# Substitutions in a minibinder against a blue copper domain protein

The target was a blue (type 1) copper domain-containing protein from Chloroflexota.

Target sequence: MATFEERVSPQTTRRRLVCGAGITMASLGVLPLLQACGDGKARVSDDGNRVIEMNDQMQFAPAHLTIRVGQTVTWRNAGAMVHTSTCDPASAQRREHAVFPDEAKPWDSGLIRKGESWSRSFDIPGEYTYFCIPHEAGGMIGSLSVEE

Starting binder, 81 residues: ERRVRLYFEFESDGYFFVFVVDRDGNFYPLVFDLDRNTYKLFYFEFDPNEDEVRDFEFEDVDIRVEYRDGRYRLFYRVRRR

The two are predicted to dock like this:
């Protein structure tokens, strides 16, 4: 079965009407609904591992997390949008969105759907910057500090 | 300030599509195969003063993006297996 479908008229008229248009878009991405949870700490699981939530506002929550060498981070999709946790320069639109220490290796969780989770342990200290493949252009960028 | 001019996403026929146009007019289609857990990201620059058509494919999906008269239009077809 073959299906042709026109999905969206271009927003050219909206661009002109909105005078530059930056407003119209992803209503979901406009509001920073999760203040870094006030205390700047990630949730901690029963075993001391850290949880980063991914939401329908195209955010990693928290956006920045500090952990110690050997700890495991779990990315959990708390929304309906599909997400990834990806630190791979080959997949990044901008190289500053995929940064890791020289000794570390890139990662890509693949698709994390509603209610799903993906985990990775971090044994190499340093600074990491990572992103969500579908939402990189929407600003879905995270960072991780791994301390000795 | 957001750098996104146009954003939409939808799911159809086991594929998940994400389409982003940034402030500079660059277009980033992303197609996920939800069954195989595979994906492909494309990147196009469109001249705002020219009509543009780009055809591309991922797995069993043919996709066309048109930019004409200042409008973006998407067409897709999932081929039968």
């Amino acid at each position: 079965m073959a299906t042709f479908e026109e999905r969206v008229s271009p927003q050219t008229t909206r661009r002109r009407l909105v005078c530059g248009a930056g407003i119209t878009m992803a209503s979901l991405g406009v509001l920073p609904l999760l203040q870094a949870c006030g205390d700047g700490k990630a949730r901690v699981s029963d075993d001391g591992n850290r949880v980063i939530e991914m939401n329908d506002q195209m955010q990693f929550a928290p956006a920045h997390l500090t952990i110690r060498v050997g700890q495991t981070v779990t990315w959990r999709n708390a929304g309906a949008m599909v997400h990834t946790s990806t630190c791979d320069p080959a997949s990044a639109q901008r190289r500053e969105h995929a940064v890791f220490p020289d000794e570390a290796k890139p990662w890509d969780s693949g698709l994390i759907r509603k209610g799903e989770s993906w985990s990775r342990s971090f044994d190499i200290p340093g600074e990491y910057t990572y992103f969500c493949i579908p939402h990189e252009a929407g600003g879905m960028i995270g960072s991780l500090s791994v301390e000795e | 300030e957001r750098r996104v001019r146009l954003y939409f996403e939808f799911e159809s026929d086991g594929y998940f599509f994400v389409f982003v146009v940034d402030r500079d007019g660059n277009f980033y289609p992303l197609v996920f195969d939800l069954d195989r857990n595979t994906y492909k990201l494309f990147y196009f620059e469109f001249d705002p003063n020219e009509d543009e058509v780009r055809d591309f494919e991922f797995e069993d999906v043919d996709i066309r993006v048109e930019y004409r008269d200042g409008r973006y239009r998407l067409f897709y077809r999932v081929r039968r297996r």

The site on the target comprised an N-terminal segment, including the strand E5 to V8, and a surface made mostly of loops, including M58, M81, V82, L111, R113 and I133 to G138.

All structures were predicted, and binding outcomes were computed from their interfaces rather than measured. The model could not place the starting binder reliably.

## Mutant 1: L30T+F75Y

L30T+F75Y was predicted to boost binding and became the best design so far. The binder now had a defined position, with T30 in its third strand resting against target P134 and Y75 in its eighth grazing target F4 and E5. The smaller threonine may have let the sheet approach the proline ring, although neither substitution was tested alone.

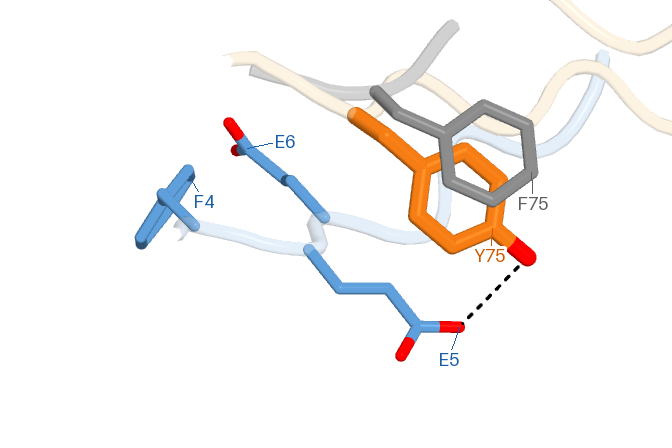
F75Y is shown with target F4, E5 and E6, with the old side chain gray, the new one orange and target residues blue. Throughout, dashed lines are the polar contacts of just the one model drawn; the text counts only contacts that most of the models share.

## Mutant 2: V18Y+F32Y

V18Y+F32Y was expected to give a weaker binder and was dropped. In the second and third strands, binder V18 had contacted target V82 and P134, and F32 had covered target L111, I133 and P134. The mutant could not be placed reliably, perhaps because this nonpolar patch accommodated extra bulk and hydroxyl groups poorly.

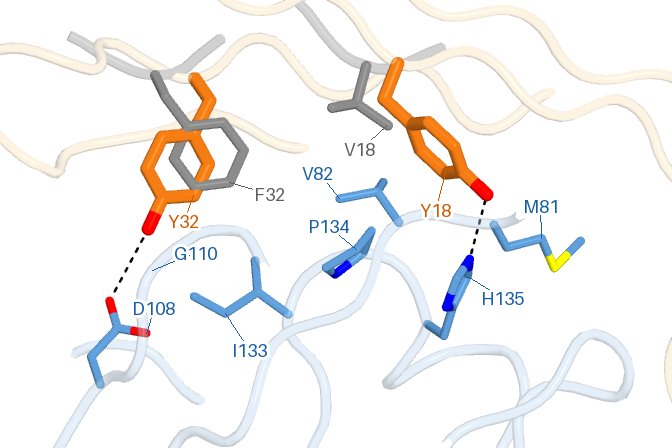
V18Y+F32Y is shown with target residues including V82, I133 and P134.

## Mutant 3: L6K+T30L+Y72L+Y76L

The modelled interface deteriorated with L6K+T30L+Y72L+Y76L, which was set aside. Binder T30 had rested on target P134 and Y72 on target P10, while binder L6 and Y76 made only glancing contacts. No dependable arrangement remained. Restoring leucine at position 30 was a plausible cause, but could not be separated from the other changes.

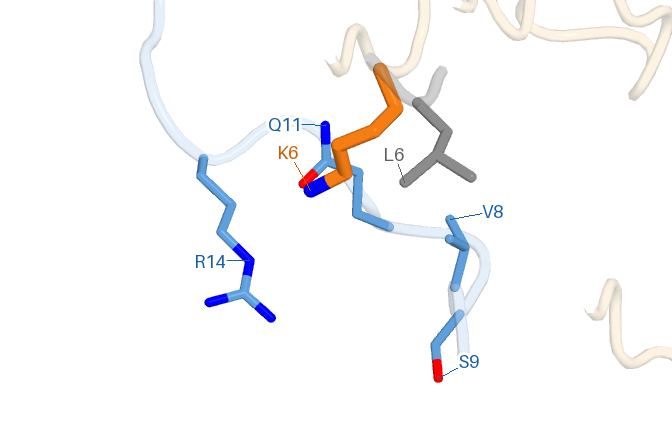
L6K is overlaid on the earlier pose, with target V8, S9, Q11 and R14.

## Mutant 4: R5V+L34N

R5V+L34N was less likely to bind, by the model, and was not kept. Binder R5, in the first strand, had no consistent partner, and the loop residue L34 only brushed target L111. These sparse contacts did not explain why the binder's placement became uncertain.

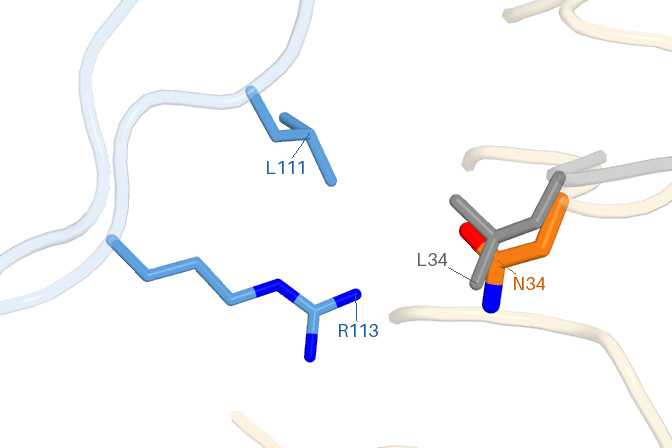
L34N is overlaid on the earlier pose, with target L111 and R113.

## Mutant 5: F16Y

F16Y left predicted binding about the same and was not adopted. In the binder's second strand, phenylalanine had touched target V82, L111 and R113, whereas tyrosine retained only V82. The binder shifted, and its Y7 exchanged a hydrogen bond to the target V82 backbone for one to target H135. Gains and losses may have cancelled.

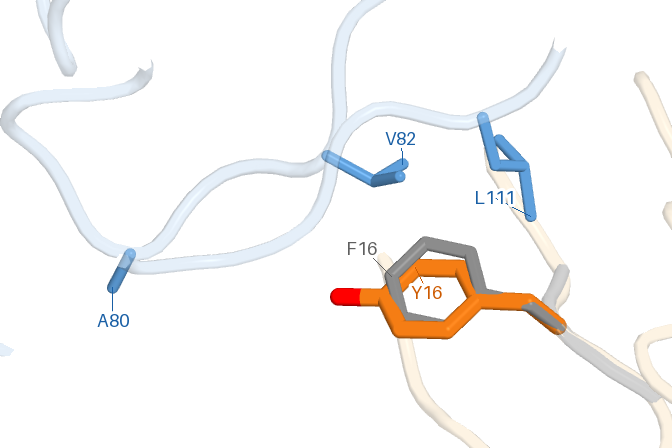
F16Y is shown with target A80, V82 and L111, the old binder overlaid on the new pose.

## Mutant 6: R73K

R73K was predicted to stabilize the complex and was carried forward. Binder R73, in the eighth strand, had sat near the like charge of target R7. Lysine, still positive but shorter, made no persistent contact, which suggested relief of repulsion. The binder also moved, bringing its Y7 against target H135 with a hydrogen bond, though a similar rearrangement had brought no net benefit with F16Y.

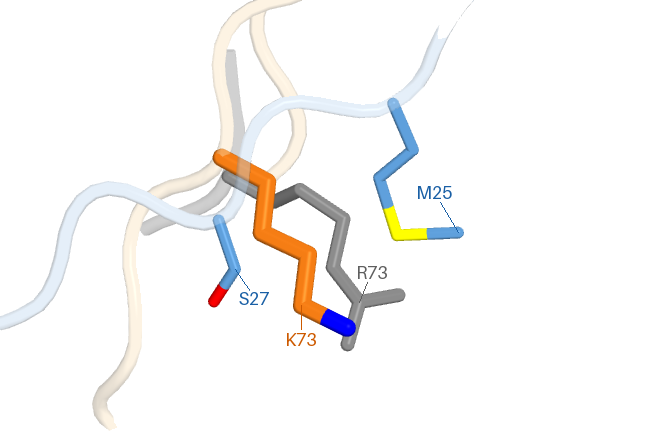
R73K is shown with target M25 and S27, the old binder overlaid on the new pose.

## Mutant 7: F8I+F32L+Y75F+R81Y

F8I+F32L+Y75F+R81Y was predicted to diminish binding sharply and was discarded. Of these binder residues, only F32 had been in steady contact, against target L111 and P134. Leucine may have covered that patch less fully than the aromatic ring, but any of the substitutions could have contributed to the loss of a reliable complex.

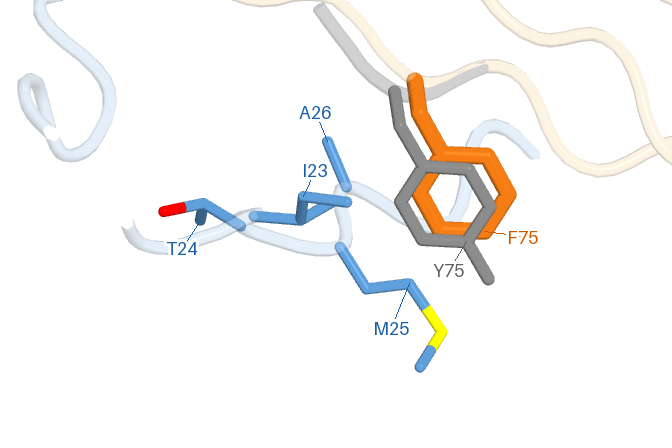
Y75F is overlaid on the earlier pose, with target I23, T24, M25 and A26.

## Mutant 8: E9K+S12A

E9K+S12A was expected to be a much weaker binder and went no further. In the first strand, binder E9 had lain against target M81 and hydrogen-bonded to the backbone of target V82, while binder S12 had no regular partner. Lysine cannot accept a hydrogen bond as a carboxylate does, which may explain why the model no longer settled on a placement.

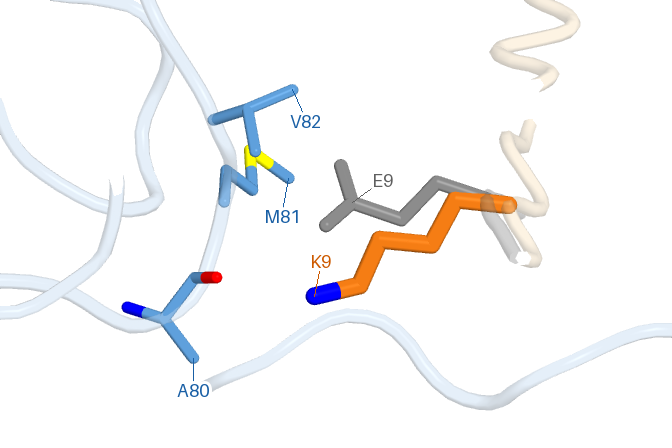
E9K is overlaid on the earlier pose, with target A80, M81 and V82.

## Mutant 9: R3Q+F8L+E11D+Y28H

R3Q+F8L+E11D+Y28H was predicted to destabilize the complex severely and was rejected. Binder E11 had formed a salt bridge with target R113, binder Y28 had met target Q93 and A137, and binder R3 had met target G138 and G139. The mutant had no convincing docked position. Aspartate's shorter reach toward the arginine was one possible reason among several.

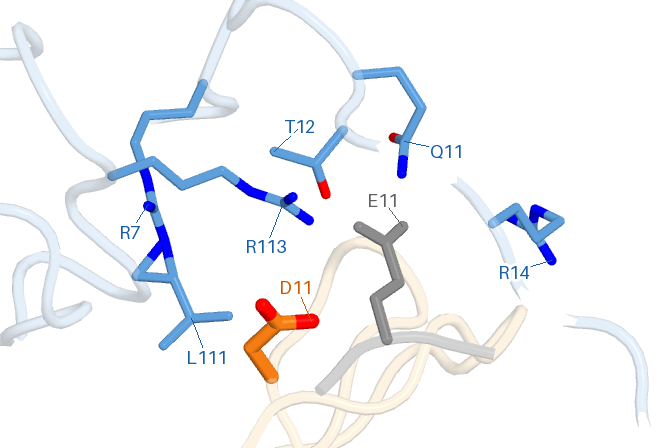
E11D is overlaid on the earlier pose, with target residues including R7, L111 and R113.

## Mutant 10: T30I+Y75F

With T30I+Y75F the modelled interface deteriorated greatly, so mutant 6 remained the best design so far. Binder T30 had contacted target P134, whereas binder Y75 had no lasting contact at this stage. The binder's position became uncertain, possibly because isoleucine, though branched like threonine, is larger and lacks its hydroxyl. An effect of Y75F could not be excluded.

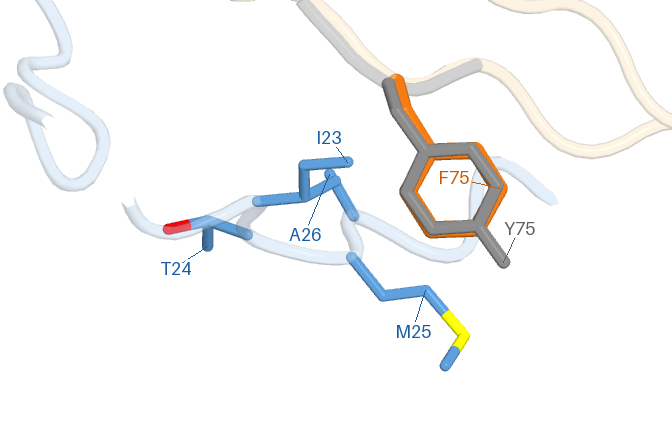
Y75F is superimposed on the earlier pose, with target I23 to A26.

## Mutant 11: Y7L+E11N+D13N+L41Q

By the model, Y7L+E11N+D13N+L41Q was far less likely to bind, and it was dropped. Binder Y7 had touched target M58, M81 and H135, binder E11 had paired with target R113, and binder L41 had met target Q93. No trustworthy complex emerged. Neutralizing the salt-bridging glutamate may have mattered, but its effect was not isolated.

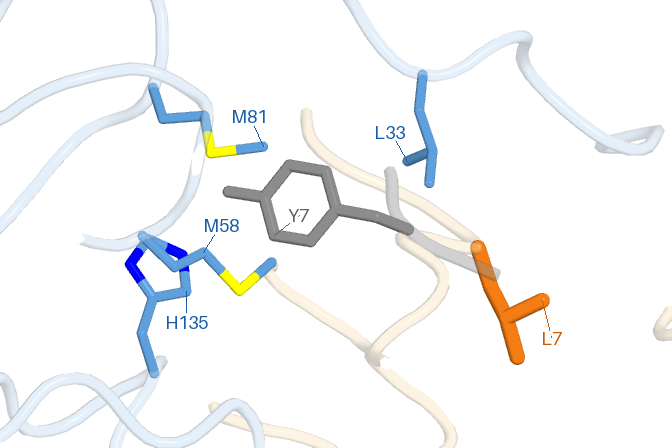
Y7L is overlaid on the earlier pose, with target L33, M58, M81 and H135.

## Mutant 12: Y39H

Y39H was predicted to boost binding greatly and became the best design so far. In the binder's fourth strand, tyrosine had hydrogen-bonded to target S91 and leaned on target I133. Histidine nestled against both without that bond, and the binder shifted. The smaller polar ring apparently suited this edge of the hydrophobic patch, although the local contacts hardly accounted for so large a gain.

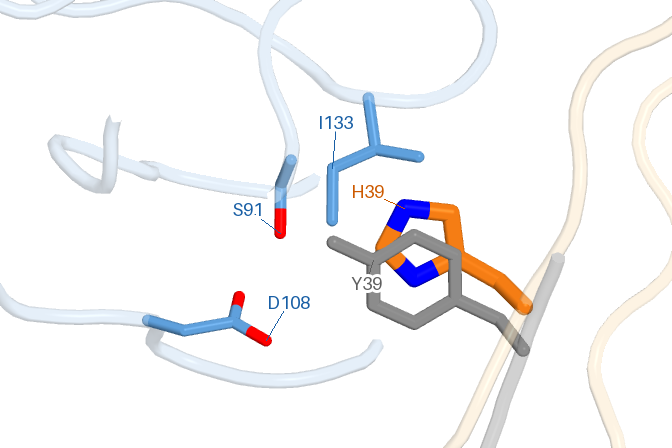
Y39H is shown with target S91, D108 and I133.

## Mutant 13: T30F

T30F was expected to make a far weaker binder and was not retained. Replacing the binder threonine that lay against target P134 was enough by itself to leave the complex undefined. Together with the leucine and isoleucine mutants, this suggested that there was little room for a larger hydrophobic side chain over the proline.

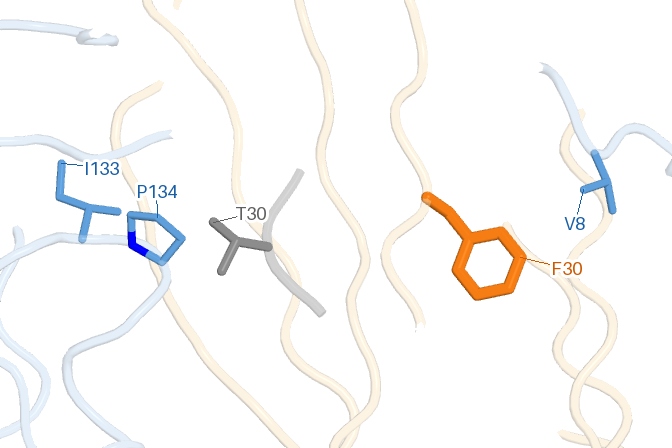
T30F is overlaid on the earlier pose, with target V8, I133 and P134.

## Mutant 14: Y7V+D55Y

The modelled interface improved with Y7V+D55Y, and both were kept. Binder Y7 had contacted target M81 and hydrogen-bonded to target H135, whereas valine only skimmed target T13. Binder position 55 had no steady contact in either form. As the binder shifted, its L6 and E9 gained contact with target M81, and its V4 replaced Y28 against target G138. Removing the large ring may have let the first strand settle more favorably.

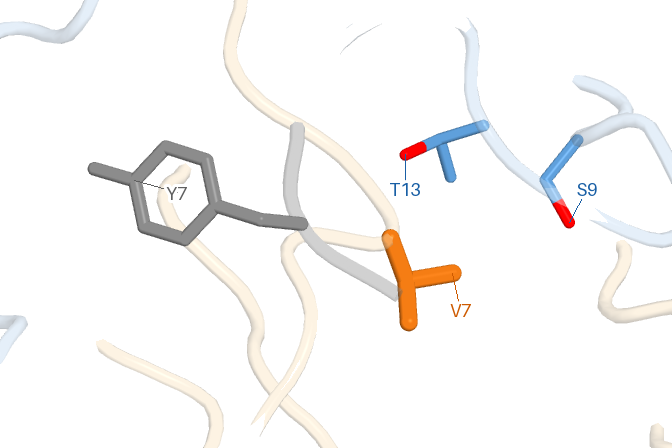
Y7V is shown with target S9 and T13, the old binder overlaid on the new pose.

## Mutant 15: I63V

I63V made essentially no difference to predicted binding and was left out. Neither side chain at this position in the binder's seventh strand engaged the target consistently, which fitted the neutral result despite a shift in pose.

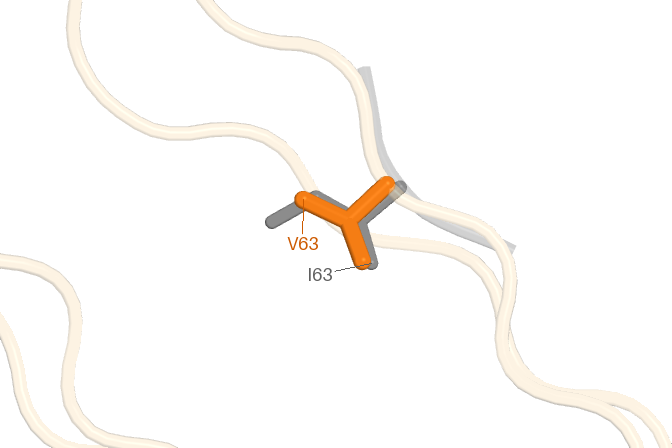
I63V is shown with no target residue near enough to be drawn.

## Mutant 16: E11L+V78I

E11L+V78I was predicted to destabilize the complex greatly and was discarded. Leucine removed the charge that had paired binder E11 with target R113, while binder V78 had no persistent contact. The model could no longer place the binder with confidence. Every mutant altering E11 had fared poorly, which pointed to the salt bridge, although each carried other substitutions.

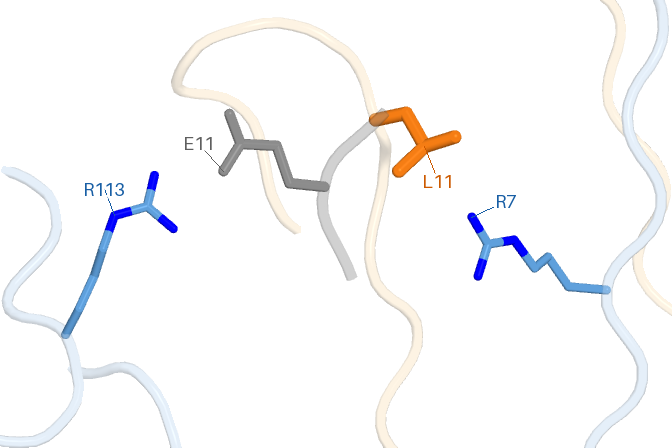
E11L is overlaid on the earlier pose, with target R7 and R113.

## Mutant 17: E1S+R3N+V20L+L41A

E1S+R3N+V20L+L41A was expected to be a stronger binder and was kept. In the second strand, binder V20 had only just reached target M58, P134 and H135, whereas the longer leucine sat against M58 and H135, perhaps filling a gap. Binder A41 retained only a light touch on target Q93, binder S1 grazed target G138, and binder N3 had no regular partner. A shift also brought binder R71 against target V8, and no single substitution could be credited.

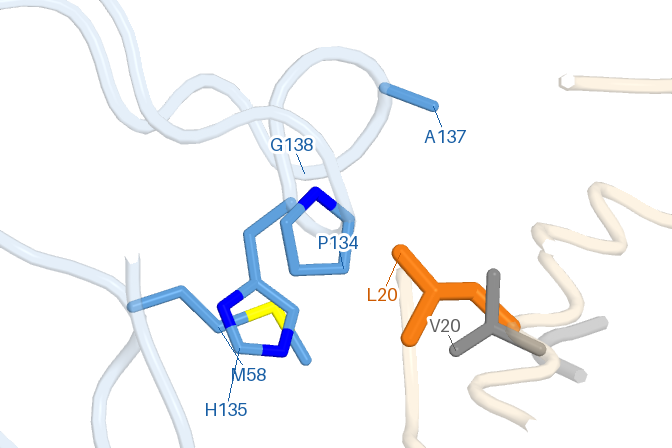
V20L is shown with target M58, P134, H135, A137 and G138.

## The final design

Mutant 17 was the best overall and was predicted to bind far better than the start. It carried E1S+R3N+Y7V+V20L+L30T+Y39H+L41A+D55Y+R73K+F75Y.

Final sequence: SRNVRLVFEFESDGYFFVFLVDRDGNFYPTVFDLDRNTHKAFYFEFDPNEDEVRYFEFEDVDIRVEYRDGRYKLYYRVRRR

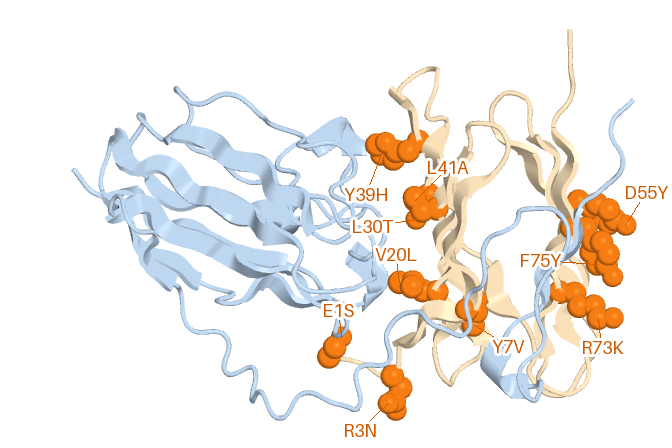
The whole final complex is shown with the target pale blue, the binder pale orange and side chains differing from the start as orange spheres.

## What this target wants from a binder

The predictions favored a largely nonpolar sheet face over the target's loops. In the confidently modelled final interface, binder L6 met target M81, F16 met target V82 and L111, V18 met target P134, L20 met target M58 and H135, and F32 covered target L111, I133 and P134. Single substitutions supported a small threonine at binder position 30 and histidine over tyrosine at 39. Glutamates appeared useful at binder positions 9 and 11, for the target's V82 backbone and R113 respectively, though that evidence came from combined substitutions.

The binder's eighth strand paired with the target's N-terminal segment, with backbone hydrogen bonds from binder Y72, L74 and Y76 to target S9, R7 and E5 respectively. Within that binder strand, lysine was preferred to arginine at 73.

The predictions argued against larger hydrophobic residues at binder position 30 and, less directly, against tyrosines at 18 and 32 together, a reversed charge at 9, or a shortened or neutral side chain at 11. They did not favor keeping every hydrogen bond, since those from binder Y7 and Y39 were both given up as the modelled interface improved.